Engineer: The target is the addiction module toxin RelE from Candidatus Roizmanbacteria, possibly just one domain of it.

Target sequence: MYSIYLYKSRTDRPIIEKFIDSMDKDMQVRVRNAMRLLQTYGLVLLHNDFVRKIHQHPDIYELRLKGSIHIRLLFFLYNHSSFVIVHGYIKKSQKLPRRDIDIALKRVREFE

Starting antibody Fv, numbered sequentially along each chain: VH: QVQLQQSGPELVRPGASVKMSCKASGYTITVRPIHWVKQRPGQALEWIGMIFQHYDKLTLNQKFRGKATLNVDKSSNTAYMQLSSLTSEDSAVYYCARLDVKKHYWGQGTTLTVSS VL: DIQMTQSPASLSASVGETVTITCRASENIGSQLTWYQQKQGKSPQLLVYNAKSLAEGVPSRFSGSGSGTQFSLKINSLQPEDFGGYFCQHETPTSLTFGGGTKLEVK

Modelled complex:
Amino acid sequence: MYSIYLYKSRTDRPIIEKFIDSMDKDMQVRVRNAMRLLQTYGLVLLHNDFVRKIHQHPDIYELRLKGSIHIRLLFFLYNHSSFVIVHGYIKKSQKLPRRDIDIALKRVREFE
Amino acid sequence: QVQLQQSGPELVRPGASVKMSCKASGYTITVRPIHWVKQRPGQALEWIGMIFQHYDKLTLNQKFRGKATLNVDKSSNTAYMQLSSLTSEDSAVYYCARLDVKKHYWGQGTTLTVSS
Amino acid sequence: DIQMTQSPASLSASVGETVTITCRASENIGSQLTWYQQKQGKSPQLLVYNAKSLAEGVPSRFSGSGSGTQFSLKINSLQPEDFGGYFCQHETPTSLTFGGGTKLEVK
């Protein structure tokens, strides 16, 4: 069992909450249900298409939601029992999301 | 280098209160949880609680409710623990710690002696 | 609350021997198990995280194993610096739980 924290900037801006709130209600429910699975199973979800490792040193993971729009939440294991979701975006292509990875990296390093 | 420097040893009488400190260097103390741990001589470690100021999270072991109070002062980059209503059972070494997944940072410990 | 039962409480061994310390969780904790070394009068030091992963700088003679409720720390070919205390630990979002500890003493 894990806790999930949503990134907020040093000026306390709730960036991830705003990203989620910008979606319709059905999609918000799907995102929150996906986060509950991460809360329950953690990185065991790497054994399926639900979670993917997208960076190493530091390790950053991607929580993947498919549907009418393809949502990606980037997160890291903050301590032994907690994740922080540091970035959210809508996947529009098959290309590696370098900009989104760079955003996530900067935010992860704020906790170092 | 991340370091946690704890305050010096304390000798106090039963019924008193004591406040000990844990100063962080090499990082901003609010961005990670700080844990407090008790260890009596020759005995196991016992978790007191943690404070994660960035998310306004404070969790205490139920055993220490009413005994321990945890605070963080961002301006001095220091965590504090106050122990109240001291008894001989509170005589121990107390540690503060930052417990990341792959690295742990422990203070050197503060020895508290409660003597009548 | 999850209880961690560690055994043995004390263990005598000679340099060069191989020893195993065990830790049992009262319920399934997956691989969320940490091992520490603690020398007399010193702070705990991380040895193993996630049941099996060695922390940076830990010699390869140390190994962790297990999942679920049963976990082991093995020390191959003991060195003089390995004598001291060893603890297992489990973390949840609301608690840290430590095992009772094992004192590893020179025979």

Analyst: All structures and outcomes here are model predictions, with no experimental check.

Engineer: The first step puts valine in place of VH Pro33 and leucine in place of VH Tyr55. What do those residues touch?

Analyst: Pro33, in CDR-H1, rests on the target's Tyr78. Tyr55, in CDR-H2, lies against target Tyr5, Leu6 and Lys8 and hydrogen-bonds to the Leu6 backbone. With both mutations, the model finds binding less likely. Val33 gains a backbone hydrogen bond to Tyr78, but Leu55 loses Leu6, and VH His54 loses its bond to Lys8 and its contact with Phe111. A loosened CDR-H2 may be the cost, though neither mutation can be blamed individually.

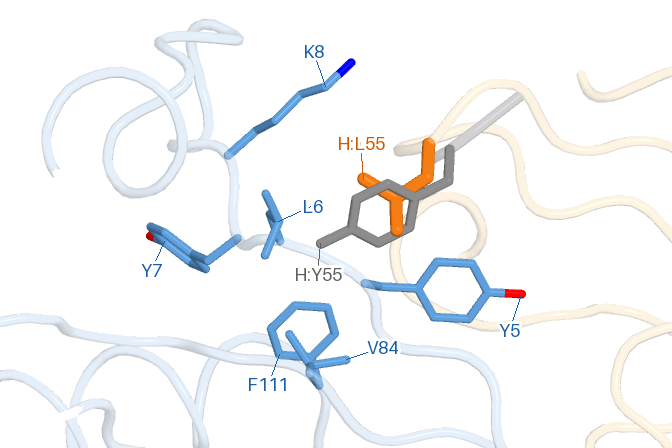
Leucine in place of VH Tyr55, with the old side chain gray, the new one orange, and target residues including Tyr5, Leu6 and Lys8 blue. Here and below, any dashes link polar atoms that lie close in one sampled model; only those that persist from model to model count as bonds in the text.

Engineer: What about asparagine in place of VL Thr92?

Analyst: Thr92, in CDR-L3, hydrogen-bonds through its backbone to target Ser81. The predicted chance of binding stays about the same, so the mutation is not kept. Asn92 only grazes Ser81, while VL Gln32 picks up a bond to the backbone of target Met1, which may offset the loss.

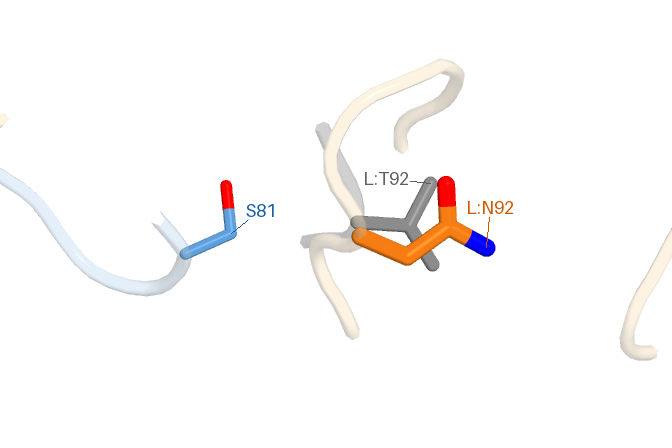
Asparagine in place of VL Thr92, beside target Ser81.

Engineer: And serine in place of VL Glu91?

Analyst: Glu91, also in CDR-L3, hydrogen-bonds to target Asn79 and Ser81 and presses against His80 and Ser81. This variant is less likely to bind, by the model. Ser91 hardly meets His80 or Ser81, and is probably too short to supply the same bonds.

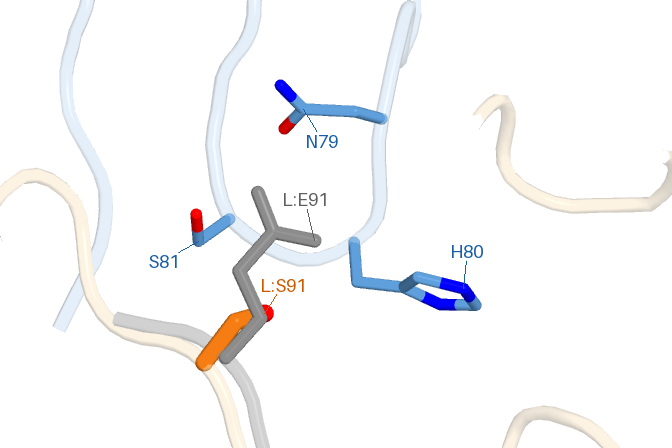
Serine in place of VL Glu91, with target Asn79, His80 and Ser81.

Engineer: How does isoleucine in place of VH Arg32 fare?

Analyst: Arg32, in CDR-H1, lies against target Tyr78 and hydrogen-bonds to the backbones of Tyr78 and Phe111. Binding becomes far less likely in the prediction. The model cannot settle on a placement for the antibody, so there are no new contacts to trust. Presumably it matters that isoleucine's side chain cannot donate hydrogen bonds.

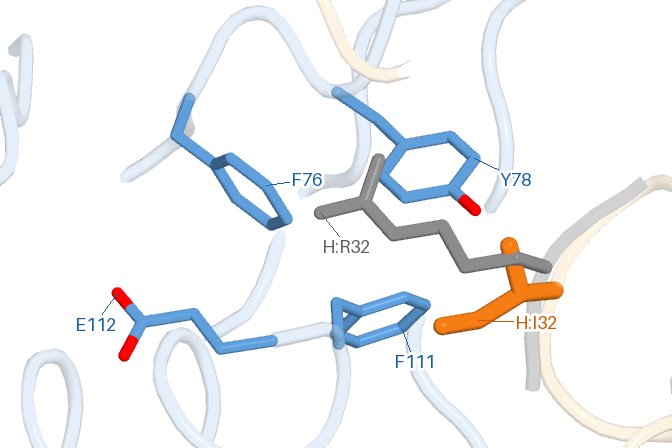
Isoleucine in place of VH Arg32, near target Tyr78 and Phe111.

Engineer: Suppose it is leucine in place of VH Arg32.

Analyst: That gives up the same arginine contacts with Tyr78 and Phe111. The model rates it much less likely to bind, and the pose is again uncertain. Moving the side chain's branch point does not help, which suggests that hydrophobic packing cannot replace arginine's reach and polar tip.

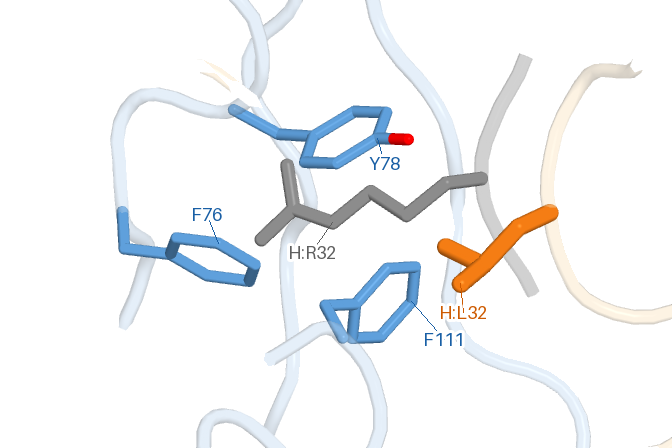
Leucine in place of VH Arg32, with target Phe76, Tyr78 and Phe111.

Engineer: What happens with tyrosine in place of VH Phe52 and aspartate in place of VH His54?

Analyst: Both sit in CDR-H2. Phe52 contacts target Tyr5 and Tyr78, while His54 touches Lys8 and Phe111 and bonds to Lys8 through its own backbone. The modelled likelihood of binding falls sharply, and no reliable complex emerges. The added hydroxyl might crowd the tyrosines, or a carboxylate might sit poorly against Phe111, but this step cannot separate the two.

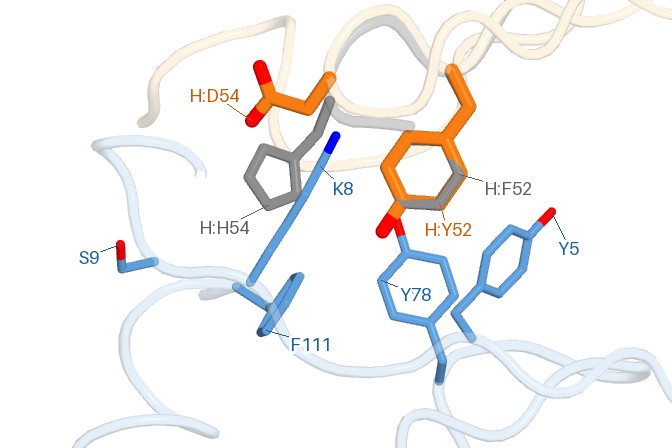
Tyrosine in place of VH Phe52 and aspartate in place of VH His54, overlaid on the earlier design's pose near target Tyr5, Lys8, Tyr78 and Phe111.

Engineer: How about tyrosine in place of VL Glu91?

Analyst: The current lead, still the starting design, uses that glutamate to engage target Asn79, His80 and Ser81. With tyrosine it is far less likely to bind, according to the model, which finds no dependable pose. A large ring may not fit against this loop, and it lacks the carboxylate.

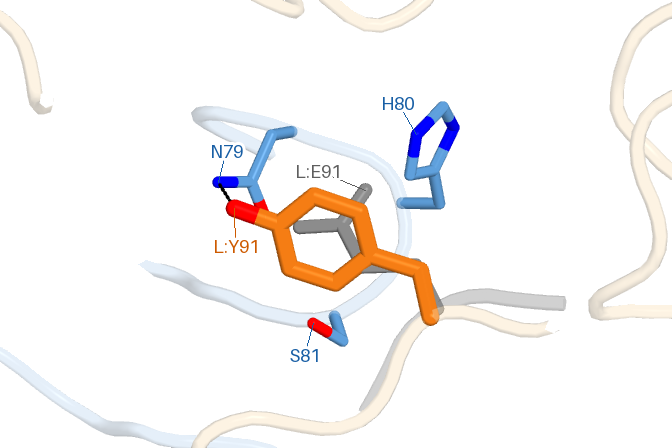
Tyrosine in place of VL Glu91, beside target Asn79, His80 and Ser81.

Engineer: And tyrosine in place of VL Pro93?

Analyst: Pro93, in CDR-L3, nestles against target Met1, Tyr2, Ser3 and Ser81. The prediction shifts toward less likely binding. With the pose unresolved, I can only infer that a compact, rigid residue suits the spot between the target's N-terminus and Ser81.

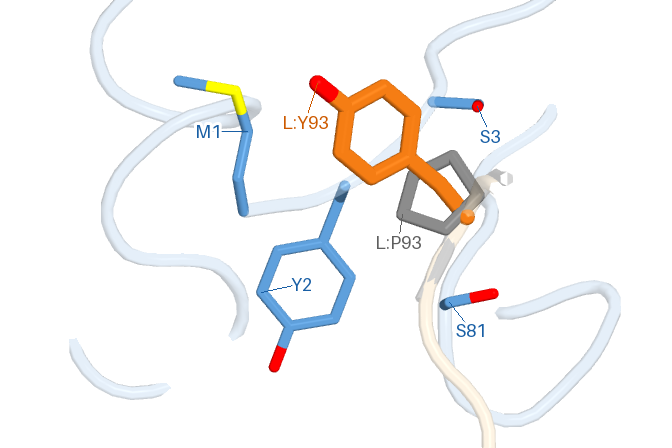
Tyrosine in place of VL Pro93, with target Met1, Tyr2, Ser3 and Ser81.

Engineer: What does glutamine in place of VL Glu91 do?

Analyst: It swaps an amide for the carboxylate that bonds to target Asn79 and Ser81. By the model, binding is less likely. Gln91 still leans on His80 but forms neither bond. Since glutamine is as long as glutamate, the results at this position point to the charged acceptor group as well as reach.

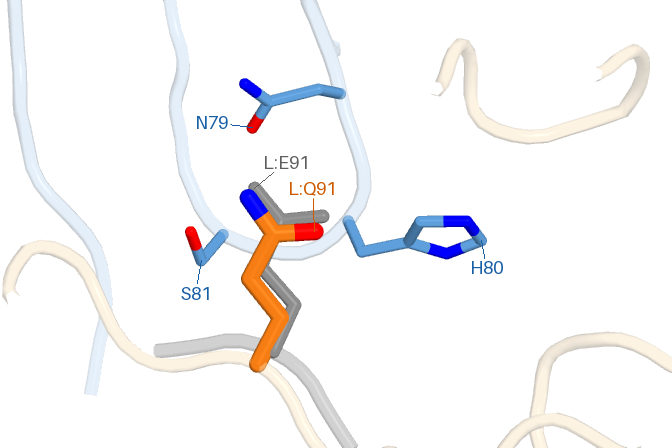
Glutamine in place of VL Glu91, near target Asn79, His80 and Ser81.

Engineer: Take isoleucine in place of VH Tyr55.

Analyst: Tyr55 covers target Tyr5, Leu6 and Lys8 and bonds to the Leu6 backbone. On its own, this mutation makes predicted binding far less likely and leaves the antibody's position in doubt. Alongside the leucine variant, it suggests that a branched aliphatic side chain is a poor substitute for a flat ring here.

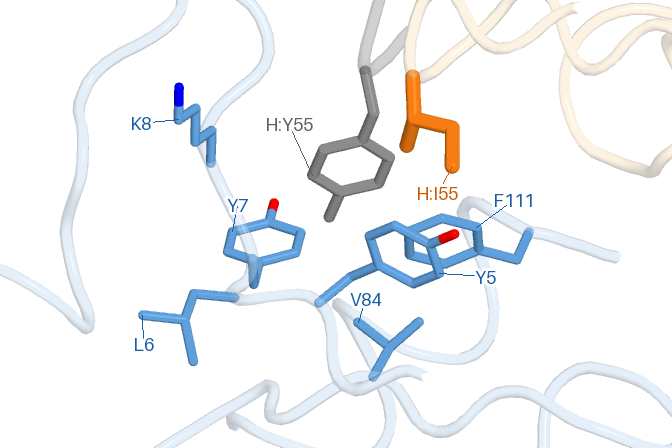
Isoleucine in place of VH Tyr55, with target Tyr5, Leu6 and Lys8.

Engineer: What of threonine in place of VH Leu99, together with tyrosine in place of VL Gln32?

Analyst: Leu99, in CDR-H3, only brushes target Asn79 and His80. Gln32, in CDR-L1, contacts Tyr2 and bonds to the His80 backbone. The pair comes out less likely to bind in the model. Thr99 just skims Asn79, and Tyr32 touches and hydrogen-bonds to Tyr2 but drops the His80 bond. VH Asp100 and His104 lose their bonds to His80 too, and VL Pro93 leaves Ser3. Losing the hold on His80 without new packing there may explain it, and either mutation could be responsible.

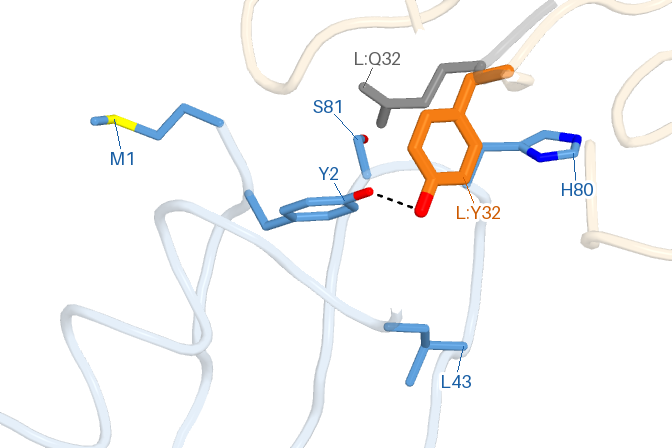
Tyrosine in place of VL Gln32, near target Met1, Tyr2, His80 and Ser81.

Engineer: And glutamate in place of VH Arg32?

Analyst: That reverses the charge of the residue bonding to the backbones of target Tyr78 and Phe111. The model considers binding much less likely and offers no trustworthy pose. Polarity alone seems insufficient, perhaps because glutamate cannot donate hydrogen bonds to backbone carbonyls as arginine can.

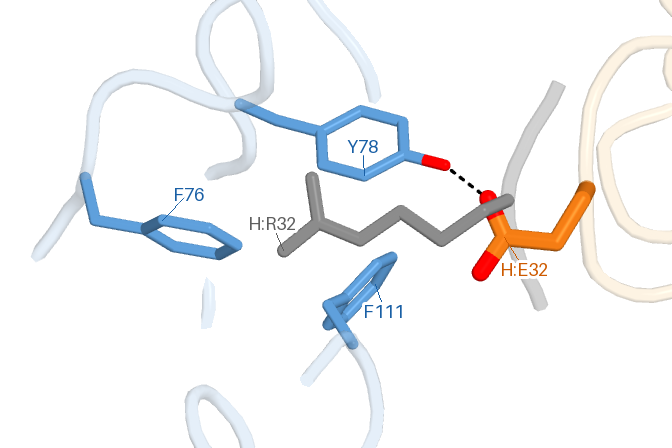
Glutamate in place of VH Arg32, beside target Tyr78 and Phe111.

Engineer: How does tyrosine in place of VL Thr34 turn out?

Analyst: Thr34, in CDR-L1, scarcely reaches target His80. The variant is more likely to bind, by the model, and becomes the current lead. Tyr34 rests against His80, VL Asn50 gains a backbone hydrogen bond to it, and VL Glu91 now presses on Asn79. VH Asp100 and His104 give up their bonds to His80. The ring probably fills space that threonine left empty, outweighing those losses.

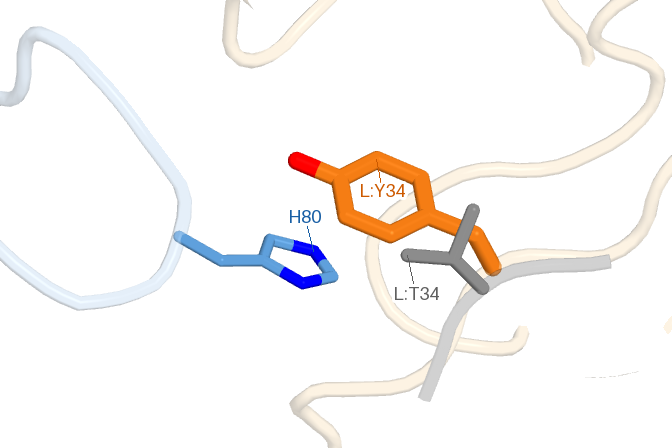
Tyrosine in place of VL Thr34, with target His80.

Engineer: With VL Tyr34 present, what about leucine in place of VH Arg32?

Analyst: In the current lead, Arg32 lies on target Tyr78 and bonds to its backbone, though no longer to Phe111. Predicted binding is once more far less likely, with no settled pose. The VL mutation apparently cannot compensate, and the arginine's hold on Tyr78 may be what matters most.

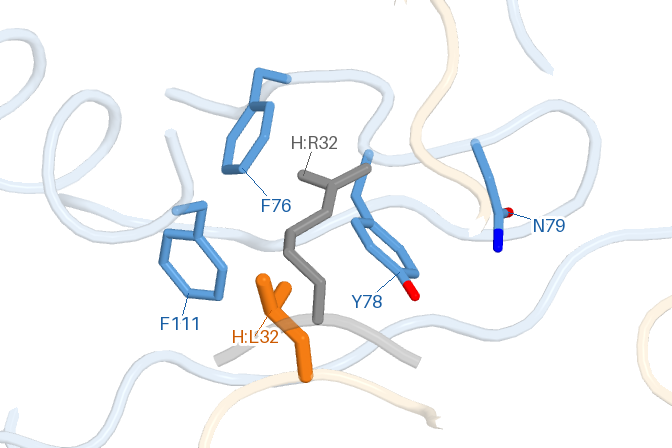
Leucine in place of VH Arg32, near target Tyr78, Asn79 and Phe111.

Engineer: Then aspartate in place of VH Pro33?

Analyst: Pro33 simply rests against target Tyr78. Here the model judges binding more likely, so aspartate joins VL Tyr34 in the current lead. Asp33 keeps that contact and hydrogen-bonds to Tyr78 through both backbone and side chain. VH Lys57 gains a bond to Tyr5, while VH His54 slips off Phe111. Replacing proline frees a backbone NH, which plausibly helps. Valine also made a backbone bond in the first step, but came with another mutation and had no polar side chain to add.

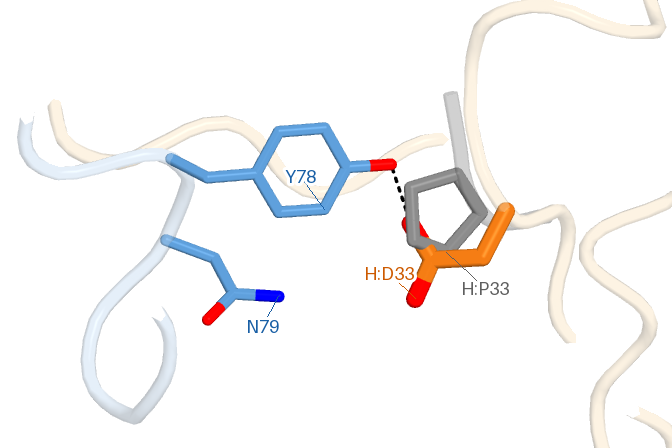
Aspartate in place of VH Pro33, beside target Tyr78 and Asn79.

Engineer: What about isoleucine in place of VH Phe52, with phenylalanine in place of VH Tyr55?

Analyst: Phe52 contacts target Tyr5 and Tyr78, and Tyr55 lies along Tyr5, Leu6 and Lys8, bonded to the Leu6 backbone. Together the mutations make binding more likely in the prediction, and both are kept. Ile52 retains Tyr5 and Tyr78, while Phe55 trades Leu6 and Lys8 for a hydrophobic patch of Tyr5, Tyr78, Val84 and Phe111. Elsewhere in VH, Asp56 forms a salt bridge with Lys8, His54 returns to Phe111, and Val31 regains a backbone bond to Tyr78. Asp33 keeps only its backbone bond, and Lys57 loses its bond to Tyr5. The smaller isoleucine may make room for a ring that buries more easily without its hydroxyl, but neither mutation earns the credit alone.

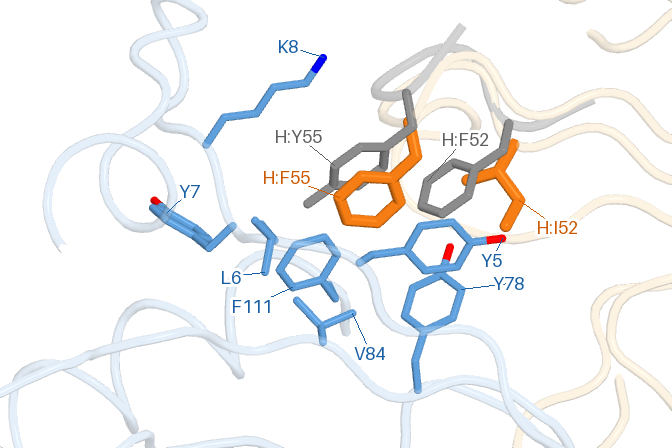
Isoleucine in place of VH Phe52 and phenylalanine in place of VH Tyr55, with target Tyr5, Lys8, Tyr78, Val84 and Phe111.

Engineer: Which design comes out best overall?

Analyst: That last one, carrying VH Asp33, Ile52 and Phe55 and VL Tyr34. The model is confident in its interface and finds it far more likely to bind than the starting design.

Final sequences: VH: QVQLQQSGPELVRPGASVKMSCKASGYTITVRDIHWVKQRPGQALEWIGMIIQHFDKLTLNQKFRGKATLNVDKSSNTAYMQLSSLTSEDSAVYYCARLDVKKHYWGQGTTLTVSS VL: DIQMTQSPASLSASVGETVTITCRASENIGSQLYWYQQKQGKSPQLLVYNAKSLAEGVPSRFSGSGSGTQFSLKINSLQPEDFGGYFCQHETPTSLTFGGGTKLEVK

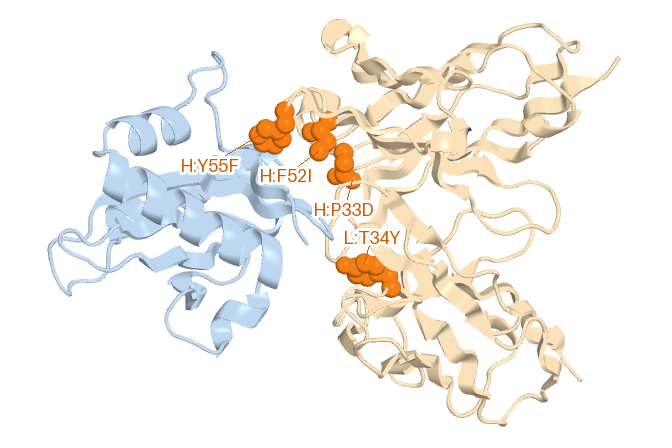
The whole final complex, with the target pale blue, the antibody pale orange, and side chains that differ from the start as orange spheres.

Engineer: So what does this target want from a binder?

Analyst: The predictions favor covering two neighboring sites. At the patch formed by target Tyr5, Tyr78, Val84 and Phe111, they favor arginine at VH 32, with backbone hydrogen bonds to Tyr78 from VH Val31 and Asp33. An aromatic ring suits VH 55, best as phenylalanine paired with isoleucine at VH 52, while VH His54 and Asp56 engage Lys8 at the edge.

At the target's Asn79 to Ser81 stretch, they favor tyrosine at VL 34 against His80, glutamate at VL 91 bonding to Ser81, and compact proline at VL 93 against the N-terminus. VL 92, which bonds through its backbone, tolerates asparagine.

They argue against hydrophobic or acidic replacements for VH Arg32, branched aliphatic residues at VH 55, short, neutral or bulky substitutes for VL Glu91, and tyrosine at VL 93. The pairings of VH Tyr52 with Asp54 and of VH Thr99 with VL Tyr32 are also disfavored. Added bulk appears most useful where the existing side chain falls short of the target and there is room to fill.